Client: My target is an anti-sigma factor antagonist from Clostridia: MSGELNIKEENLGDSIEVYLDGEVDIYTSQRLKDKLYGIIEKNQLDLRINCRDLSYIDSTGLGIFVGALKKAKQNGKSIYISELKENIKKLFMITGLDKLFIIEE

The starting nanobody, numbered sequentially, is: EVQLVESGGGLVQPGGSLRLSCTASGMISNAILLGWYRQAPGNQRELAATIFVDGVILYADSVKGRFTISRDKNTVYLQMNSLKPEDTAVYYCHLAIRDRGGEIYQYWGQGTQVTVSS

Co-folded model of the target and the binder:
């Protein structure tokens, strides 16, 4: 259903892993922002975002990722993004975001 | 069929300004972004500025504060102020389209030369 996003968080000890399931759009973006920014502000750990079940992301969602990265960098931490579907990975590449984030298989 | 036609390049002195324009023709209802890349001799093509159709804008750090991207329907503009010799490059208009299956297709203009030299 359009506008659905489920976010699961897992503390791995030396990092926090977040699993995105669904779509990031105007209906779900605030929830994503609140969740990611909250995790970063609460933790001084690297953030890992698993996108295996992420089916769609718009420009607002990309902006939230950029904002999250800026917050993480303030504490010397990085954001890792894994399991991007091919079409979403291409979107990161054409916007130059693949050079800002650490992209994993 | 999609085509991109750029204009506005040229020779300018350091500190000067240029305004690039690019008009997309054809069916662009599935467009997700329009933008400008640039390529200096010996370098890879790099993003200068992009504007998403919903209005979100991204700039490369090297041009932030000096370049302004804007869009009016299927025409995208790049206002380049306080130009430096380092901005010398071929500037390419860029369009990305996402189809119903989520596939991304990219289109490029022929390029317009910008030369900043005293």
């Amino acid at each position: 259903m359009s506008g659905e996003l489920n976010i699961k968080e897992e503390n791995l000890g030396d990092s926090i892993e977040v699993y995105l399931d669904g779509e990031v759009d105007i209906y779900t973006s605030q929830r994503l922002k609140d969740k990611l920014y909250g995790i970063i502000e609460k933790n001084q750990l690297d953030l890992r975002i698993n996108c295996r079940d992420l089916s769609y992301i718009d420009s607002t969602g990309l902006g939230i990722f950029v904002g999250a990265l800026k917050k993480a960098k303030q504490n010397g931490k990085s954001i890792y993004i894994s399991e991007l579907k091919e079409n979403i990975k291409k979107l990161f590449m054409i916007t130059g975001l693949d050079k800002l984030f650490i992209i994993e298989e | 069929e999609v085509q991109l036609v750029e204009s506005g390049g040229g020779l300018v002195q350091p500190g000067g300004s240029l305004r690039l324009s690019c008009t997309a023709s054809g069916m662009i209802s599935n467009a997700i972004l329009l933008g400008w890349y640039r390529q200096a001799p010996g370098n890879q093509r790099e993003l200068a500025a992009t504007i998403f159709v919903d209005g979100v804008i991204l700039y490369a750090d090297s041009v932030k504060g000096r370049f302004t991207i804007s869009r009016d329907k299927n025409t995208v503009y790049l206002q380049m102020n306080s130009l430096k010799p380092e901005d010398t490059a071929v500037y390419y208009c860029h369009l990305a389209i996402r189809d119903r299956g989520g596939e991304i297709y990219q289109y490029w203009g022929q390029g317009t030369q910008v030369t900043v030299s005293s």

Consultant: Every structure and binding outcome here is a computer prediction, not a measurement.

Client: The binder's Asp54, in CDR2, hydrogen-bonds to target Ser59. Is Asp54→Val likely to make it stickier?

Consultant: No, it is predicted to be less sticky, with no reliable pose. Valine cannot make that bond, which may anchor this starting arrangement.

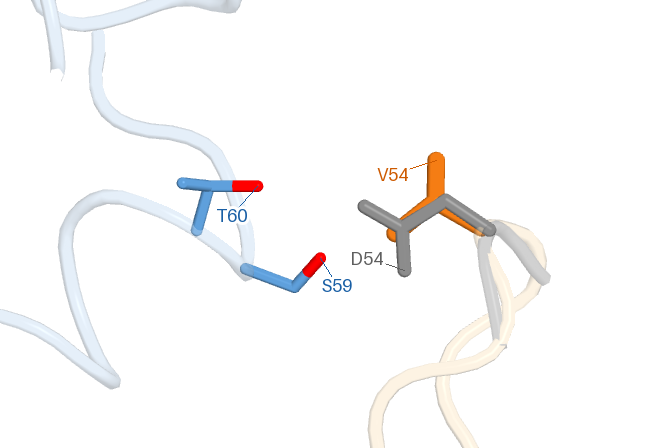
Asp54→Val near target Ser59 and Thr60, with the old side chain gray, the new orange and target residues blue. The close-ups each come from a single predicted structure, whose polar contacts are dashed; the text counts only contacts that most of the models share.

Client: In CDR3, Ala96 grazes target Ile94, while Ile104 rests on target Lys90 and bonds to it through the backbone. What is your verdict on Ala96→Val with Ile104→Asp?

Consultant: A large predicted help, and both carry forward. Val96 packs against target Ile94 and Thr95, plausibly filling space alanine leaves empty. Asp104 keeps the backbone bond and meets target Leu91. The pose shifts, bringing binder Phe52 onto target Val66 and breaking binder Tyr37's bond to target Ile94. Neither mutation can take sole credit.

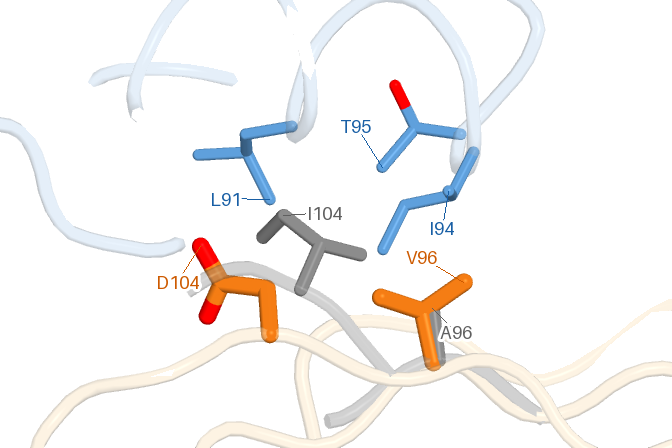
Ala96→Val and Ile104→Asp beside target Leu91, Ile94 and Thr95.

Client: CDR1's Leu33 lies against target Thr95, and CDR3's Tyr105 brushes target Ile94. Should I expect Leu33→Pro with Tyr105→Arg to change binding?

Consultant: Yes, for the worse, the model suggests. Pro33 still meets Thr95, but Arg105 finds no steady partner. Despite some new packing, binder His94 loses its bond to the target's Ile94 backbone, and binder Arg98 its bond to target Tyr56. Either mutation might distort the loops.

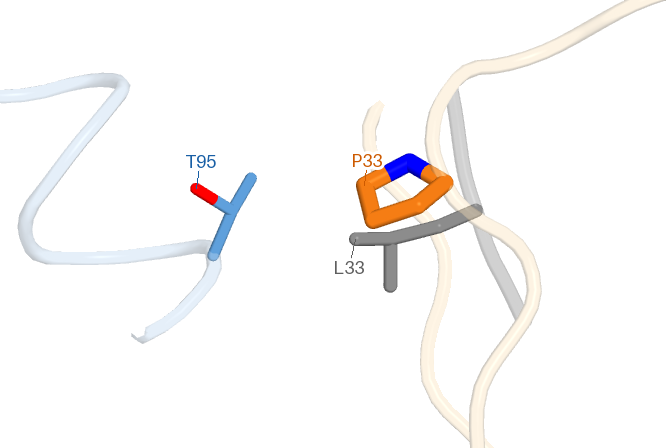
Leu33→Pro beside target Thr95.

Client: CDR2's Phe52 nestles against target Leu62, Val66 and Leu97. Would Phe52→Leu, with Tyr105→Phe at the edge of target Ile94, bind weaker or stronger than the best design so far?

Consultant: Much weaker, by prediction, with no dependable pose. Leucine may be too small for that hydrophobic patch, though the lost tyrosine hydroxyl could also matter.

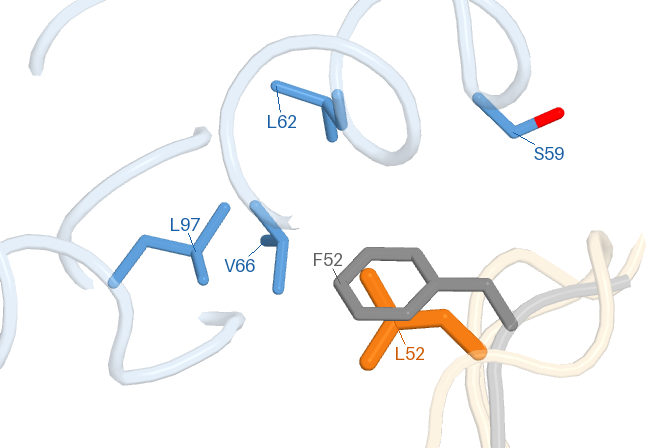
Phe52→Leu among target Ser59, Leu62, Val66 and Leu97.

Client: Leu33 touches target Thr95, and CDR2's Val56 covers target Gly63 and Val66. Is a candidate with Leu33→Ala and Val56→Thr likely to be stickier?

Consultant: No, far less sticky in the model, which cannot place it confidently. Shortening one side chain and putting a hydroxyl against a nonpolar surface could both cost packing.

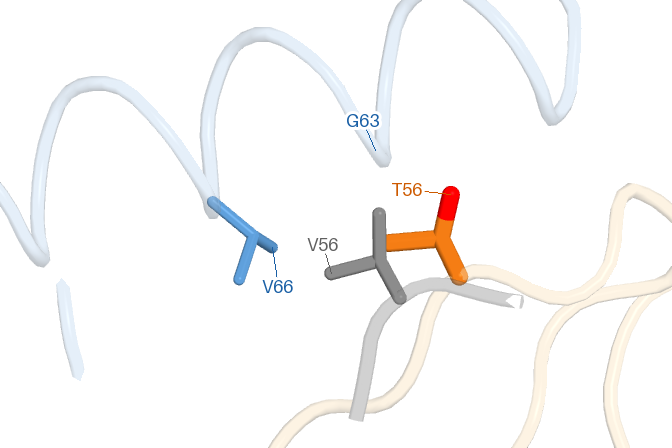
Val56→Thr beside target Gly63 and Val66.

Client: CDR2's Val53 skims target Ser59. CDR3's Arg98 leans on target Tyr56, hydrogen-bonding to it and to the target's Ile57 backbone. Do Val53→Ser and Arg98→Glu help or hinder?

Consultant: Together they are a large predicted hindrance, leaving no clear pose. Glutamate cannot donate hydrogen bonds as arginine does, and target Asp58 nearby might repel it.

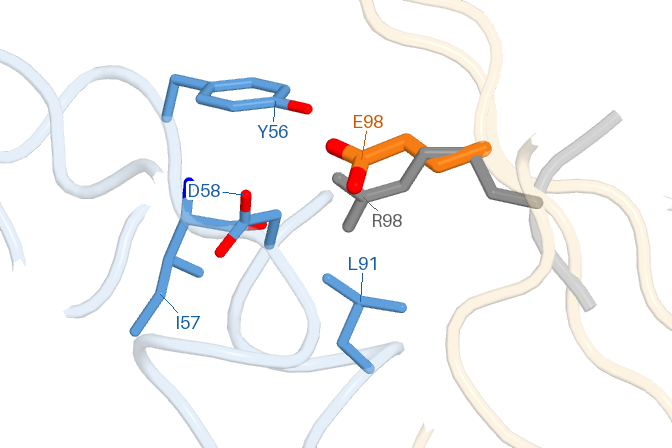
Arg98→Glu near target Tyr56, Ile57, Asp58 and Leu91.

Client: CDR2's Leu58 contacts target Leu100. Would Leu58→Ile leave binding intact if paired with Arg98→Glu, at the link to target Tyr56 and Ile57?

Consultant: No, computed binding is far worse, again without a trustworthy pose. Suspicion falls on the shared charge reversal, though neither candidate isolates it.

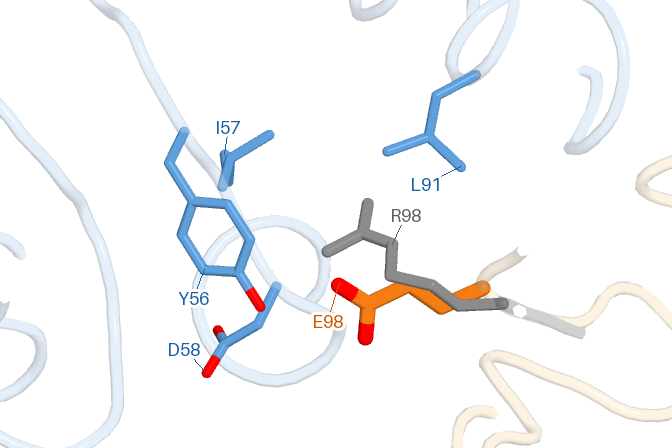
Arg98→Glu by target Tyr56, Ile57 and Asp58, overlaid on the earlier pose.

Client: Tyr105 has only that glancing contact with target Ile94. Would Tyr105→Asp alone bind weaker or stronger?

Consultant: Much weaker is the prediction, and no convincing pose emerges. So slight a contact doesn't explain that; perhaps the tyrosine supports CDR3's shape.

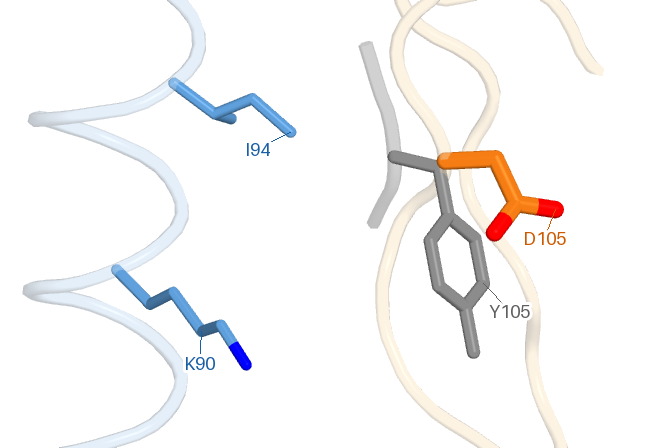
Tyr105→Asp near target Lys90 and Ile94.

Client: Val53 hardly reaches target Ser59. Is Val53→Ser by itself likely to make the binder stickier?

Consultant: Yes, it is predicted to be stickier, and it joins the best design so far. Ser53 hydrogen-bonds to Ser59, so a small hydroxyl seems to suit this polar spot. That points further to Arg98→Glu as the trouble in their earlier pairing.

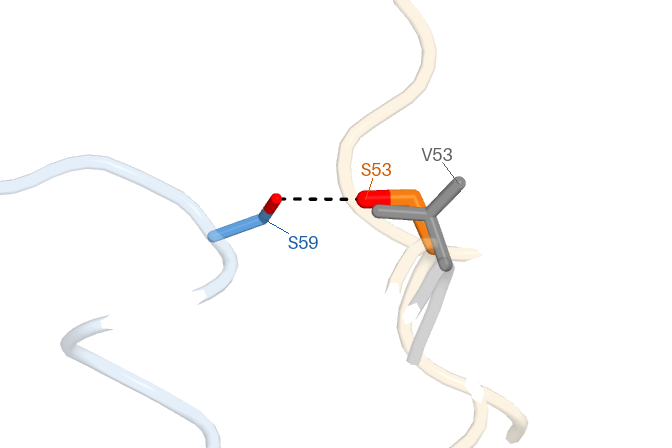
Val53→Ser beside target Ser59.

Client: Ser53 now holds target Ser59, and Phe52 covers target Leu62, Val66 and Leu97. What is your verdict on Phe52→Met with Ser53→Asp?

Consultant: A major hindrance in the model, with no settled pose. Flexible methionine may replace a flat ring poorly, and aspartate may bring unwelcome charge. Their effects can't be separated.

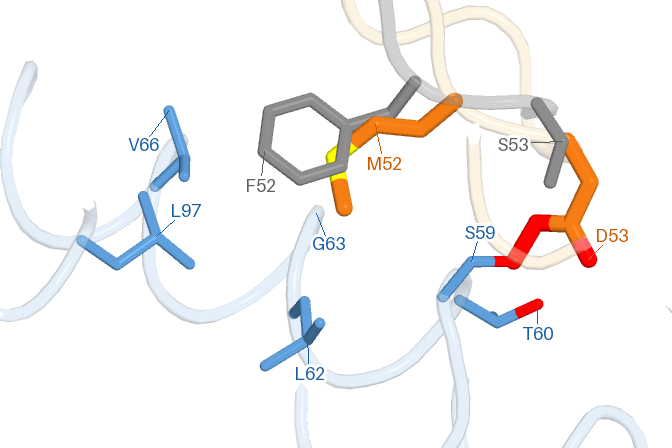
Phe52→Met and Ser53→Asp near target Ser59, Leu62, Val66 and Leu97.

Client: Should I expect Phe52→Leu alone, on that same hydrophobic patch, to leave binding intact?

Consultant: No, predicted binding falls sharply, and the pose becomes uncertain. This isolates position 52: hydrophobicity apparently isn't enough without the ring's breadth.

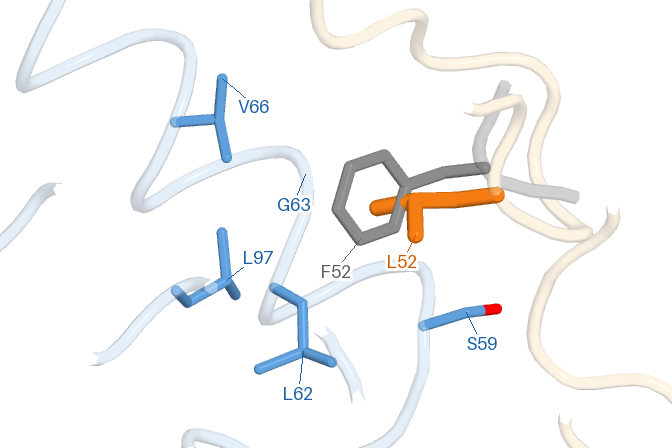
Phe52→Leu facing target Leu62, Gly63, Val66 and Leu97.

Client: CDR2's Ile57 bonds through its backbone to target Lys70, and CDR3's Glu103 just reaches target Lys90. Would Ile57→Gly with Glu103→Thr bind weaker or stronger?

Consultant: Much weaker, as modelled. Gly57 keeps the backbone bond, but Thr103 has no lasting contact. CDR1 and CDR2 gain contacts, while binder His94, Val96 and Arg98 lose links to target Ile94, Thr95 and Tyr56, respectively. Glycine's flexibility or the missing charge near Lys90 could be responsible.

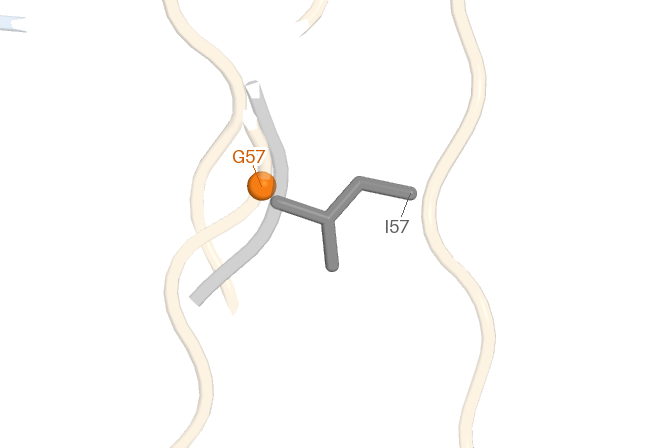
Ile57→Gly, with no target residue close enough to show.

Client: Asp54 now rests against target Thr60, and Leu58 against target Leu100. Is Asp54→Val with Leu58→Ile likely to be stickier?

Consultant: Yes, the pair is predicted to be stickier, and both carry forward. Val54 packs against target Ser59 and Thr60, while Ile58 reaches target Val66 as well as Leu100. Either may supply the gain. Unlike in the first candidate, Asp54 has no hydrogen bond to give up, which may explain why valine now fits.

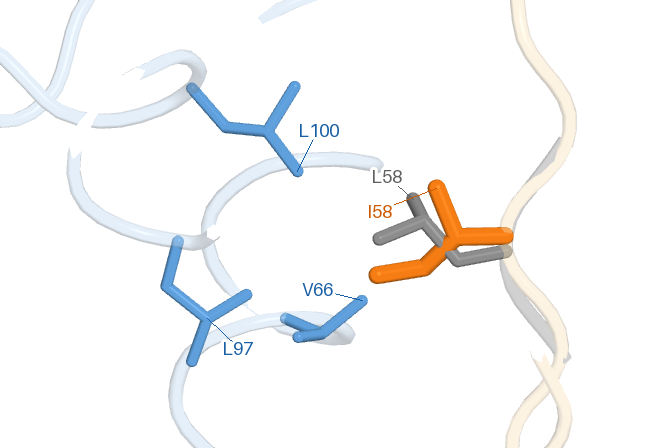
Leu58→Ile beside target Val66, Leu97 and Leu100.

Client: CDR1's Ile32 sits against target Ser59, and Arg98 bonds to target Tyr56 and Ile57. Are Ile32→Phe and Arg98→Asp a help or a hindrance?

Consultant: A large predicted hindrance, with no credible pose. An acid again replaces arginine's hydrogen-bond donors, though the bulky ring could also crowd the interface.

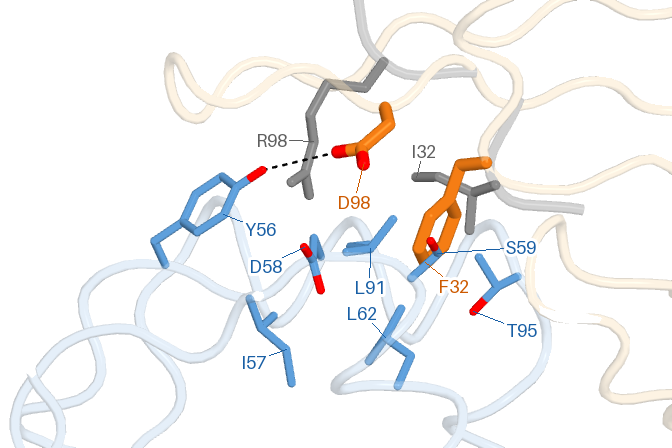
Ile32→Phe and Arg98→Asp near target Tyr56, Ile57, Asp58 and Ser59.

Client: Leu33 still meets target Thr95, and Phe52 target Leu62, Val66 and Leu97. Should I expect Leu33→Ala with Phe52→Leu to change binding?

Consultant: Yes, for the worse, according to the model. Ala33 scarcely reaches Thr95, and Leu52 keeps only Leu62, so both smaller side chains seem to underfill the interface. The contacts don't settle why the drop is milder than for Phe52→Leu earlier.

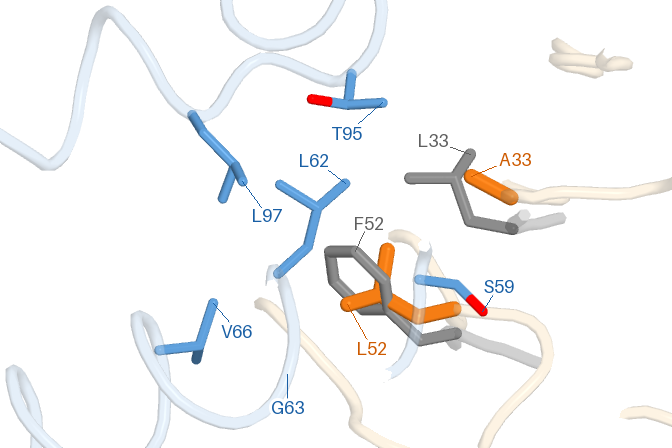
Leu33→Ala and Phe52→Leu near target Leu62, Val66, Thr95 and Leu97.

Client: With Ile32 on target Ser59 and Tyr105 brushing target Ile94, would Ile32→Val plus Tyr105→Ser bind weaker or stronger?

Consultant: Far weaker, in the prediction. Both contacts survive, yet binder Ser53, Arg98 and Asp104 lose hydrogen bonds to target Ser59, Tyr56 and Lys90, respectively. That fits an indirect supporting role for Tyr105, although Val32 may contribute.

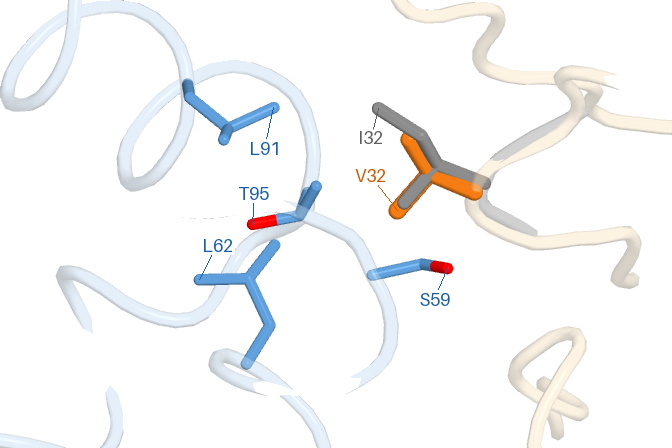
Ile32→Val near target Ser59, Leu62, Leu91 and Thr95.

Client: Val54 touches target Ser59 and Thr60, and Glu103 now forms a salt bridge with target Lys90. Is Val54→Leu with Glu103→Gln likely to be stickier?

Consultant: No, it is expected to be less sticky. Leu54 keeps only Thr60, and neutral Gln103 has no steady contact. Poorer fit, the lost salt bridge or both could account for it.

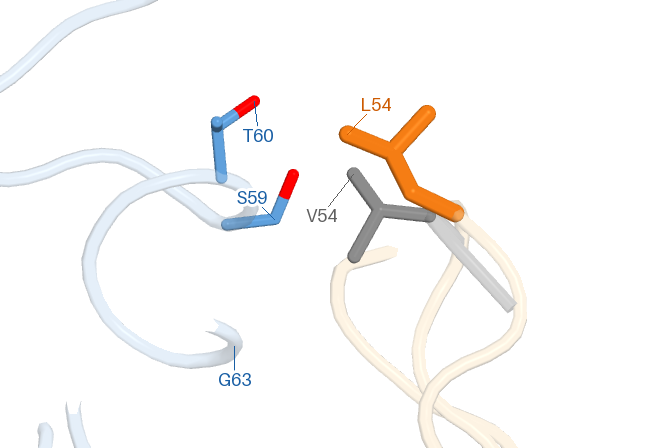
Val54→Leu near target Ser59, Thr60 and Gly63.

Client: Which design is best overall?

Consultant: The one carrying Val53→Ser, Asp54→Val, Leu58→Ile, Ala96→Val and Ile104→Asp. It has a confidently modelled interface and far better predicted binding than the start: EVQLVESGGGLVQPGGSLRLSCTASGMISNAILLGWYRQAPGNQRELAATIFSVGVIIYADSVKGRFTISRDKNTVYLQMNSLKPEDTAVYYCHLVIRDRGGEDYQYWGQGTQVTVSS

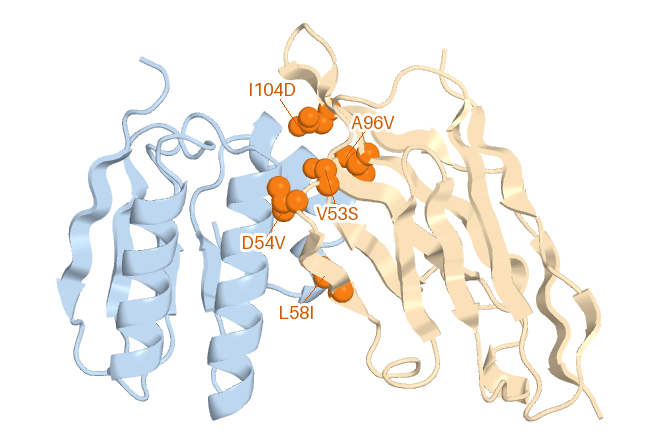
The final complex, with the target pale blue, the binder pale orange and mutated side chains as orange spheres.

Client: What does this target want from a binder?

Consultant: The predictions favor a hydrophobic center, with binder Phe52's ring over target Leu62, Val66 and Leu97, and branched side chains at binder positions 56 and 58 covering target Gly63, Val66 and Leu100. Binder Leu33 and Val96 cover target Thr95, with Val96 also reaching target Ile94.

Around that center, they favor a small hydroxyl at binder position 53 and a compact valine at 54, both facing target Ser59. Binder Arg98 bonds to target Tyr56 and Ile57, Glu103 pairs with target Lys90, and the backbones of binder Ile57 and Asp104 hold target Lys70 and Lys90.

They argue against shrinking Phe52 or replacing Tyr105, however little it touches. On evidence from paired mutations only, they also discourage an acid at 98, shortening Leu33 or removing Glu103's charge. These preferences can depend on the pose, so judge each mutation against the contacts its residue currently makes.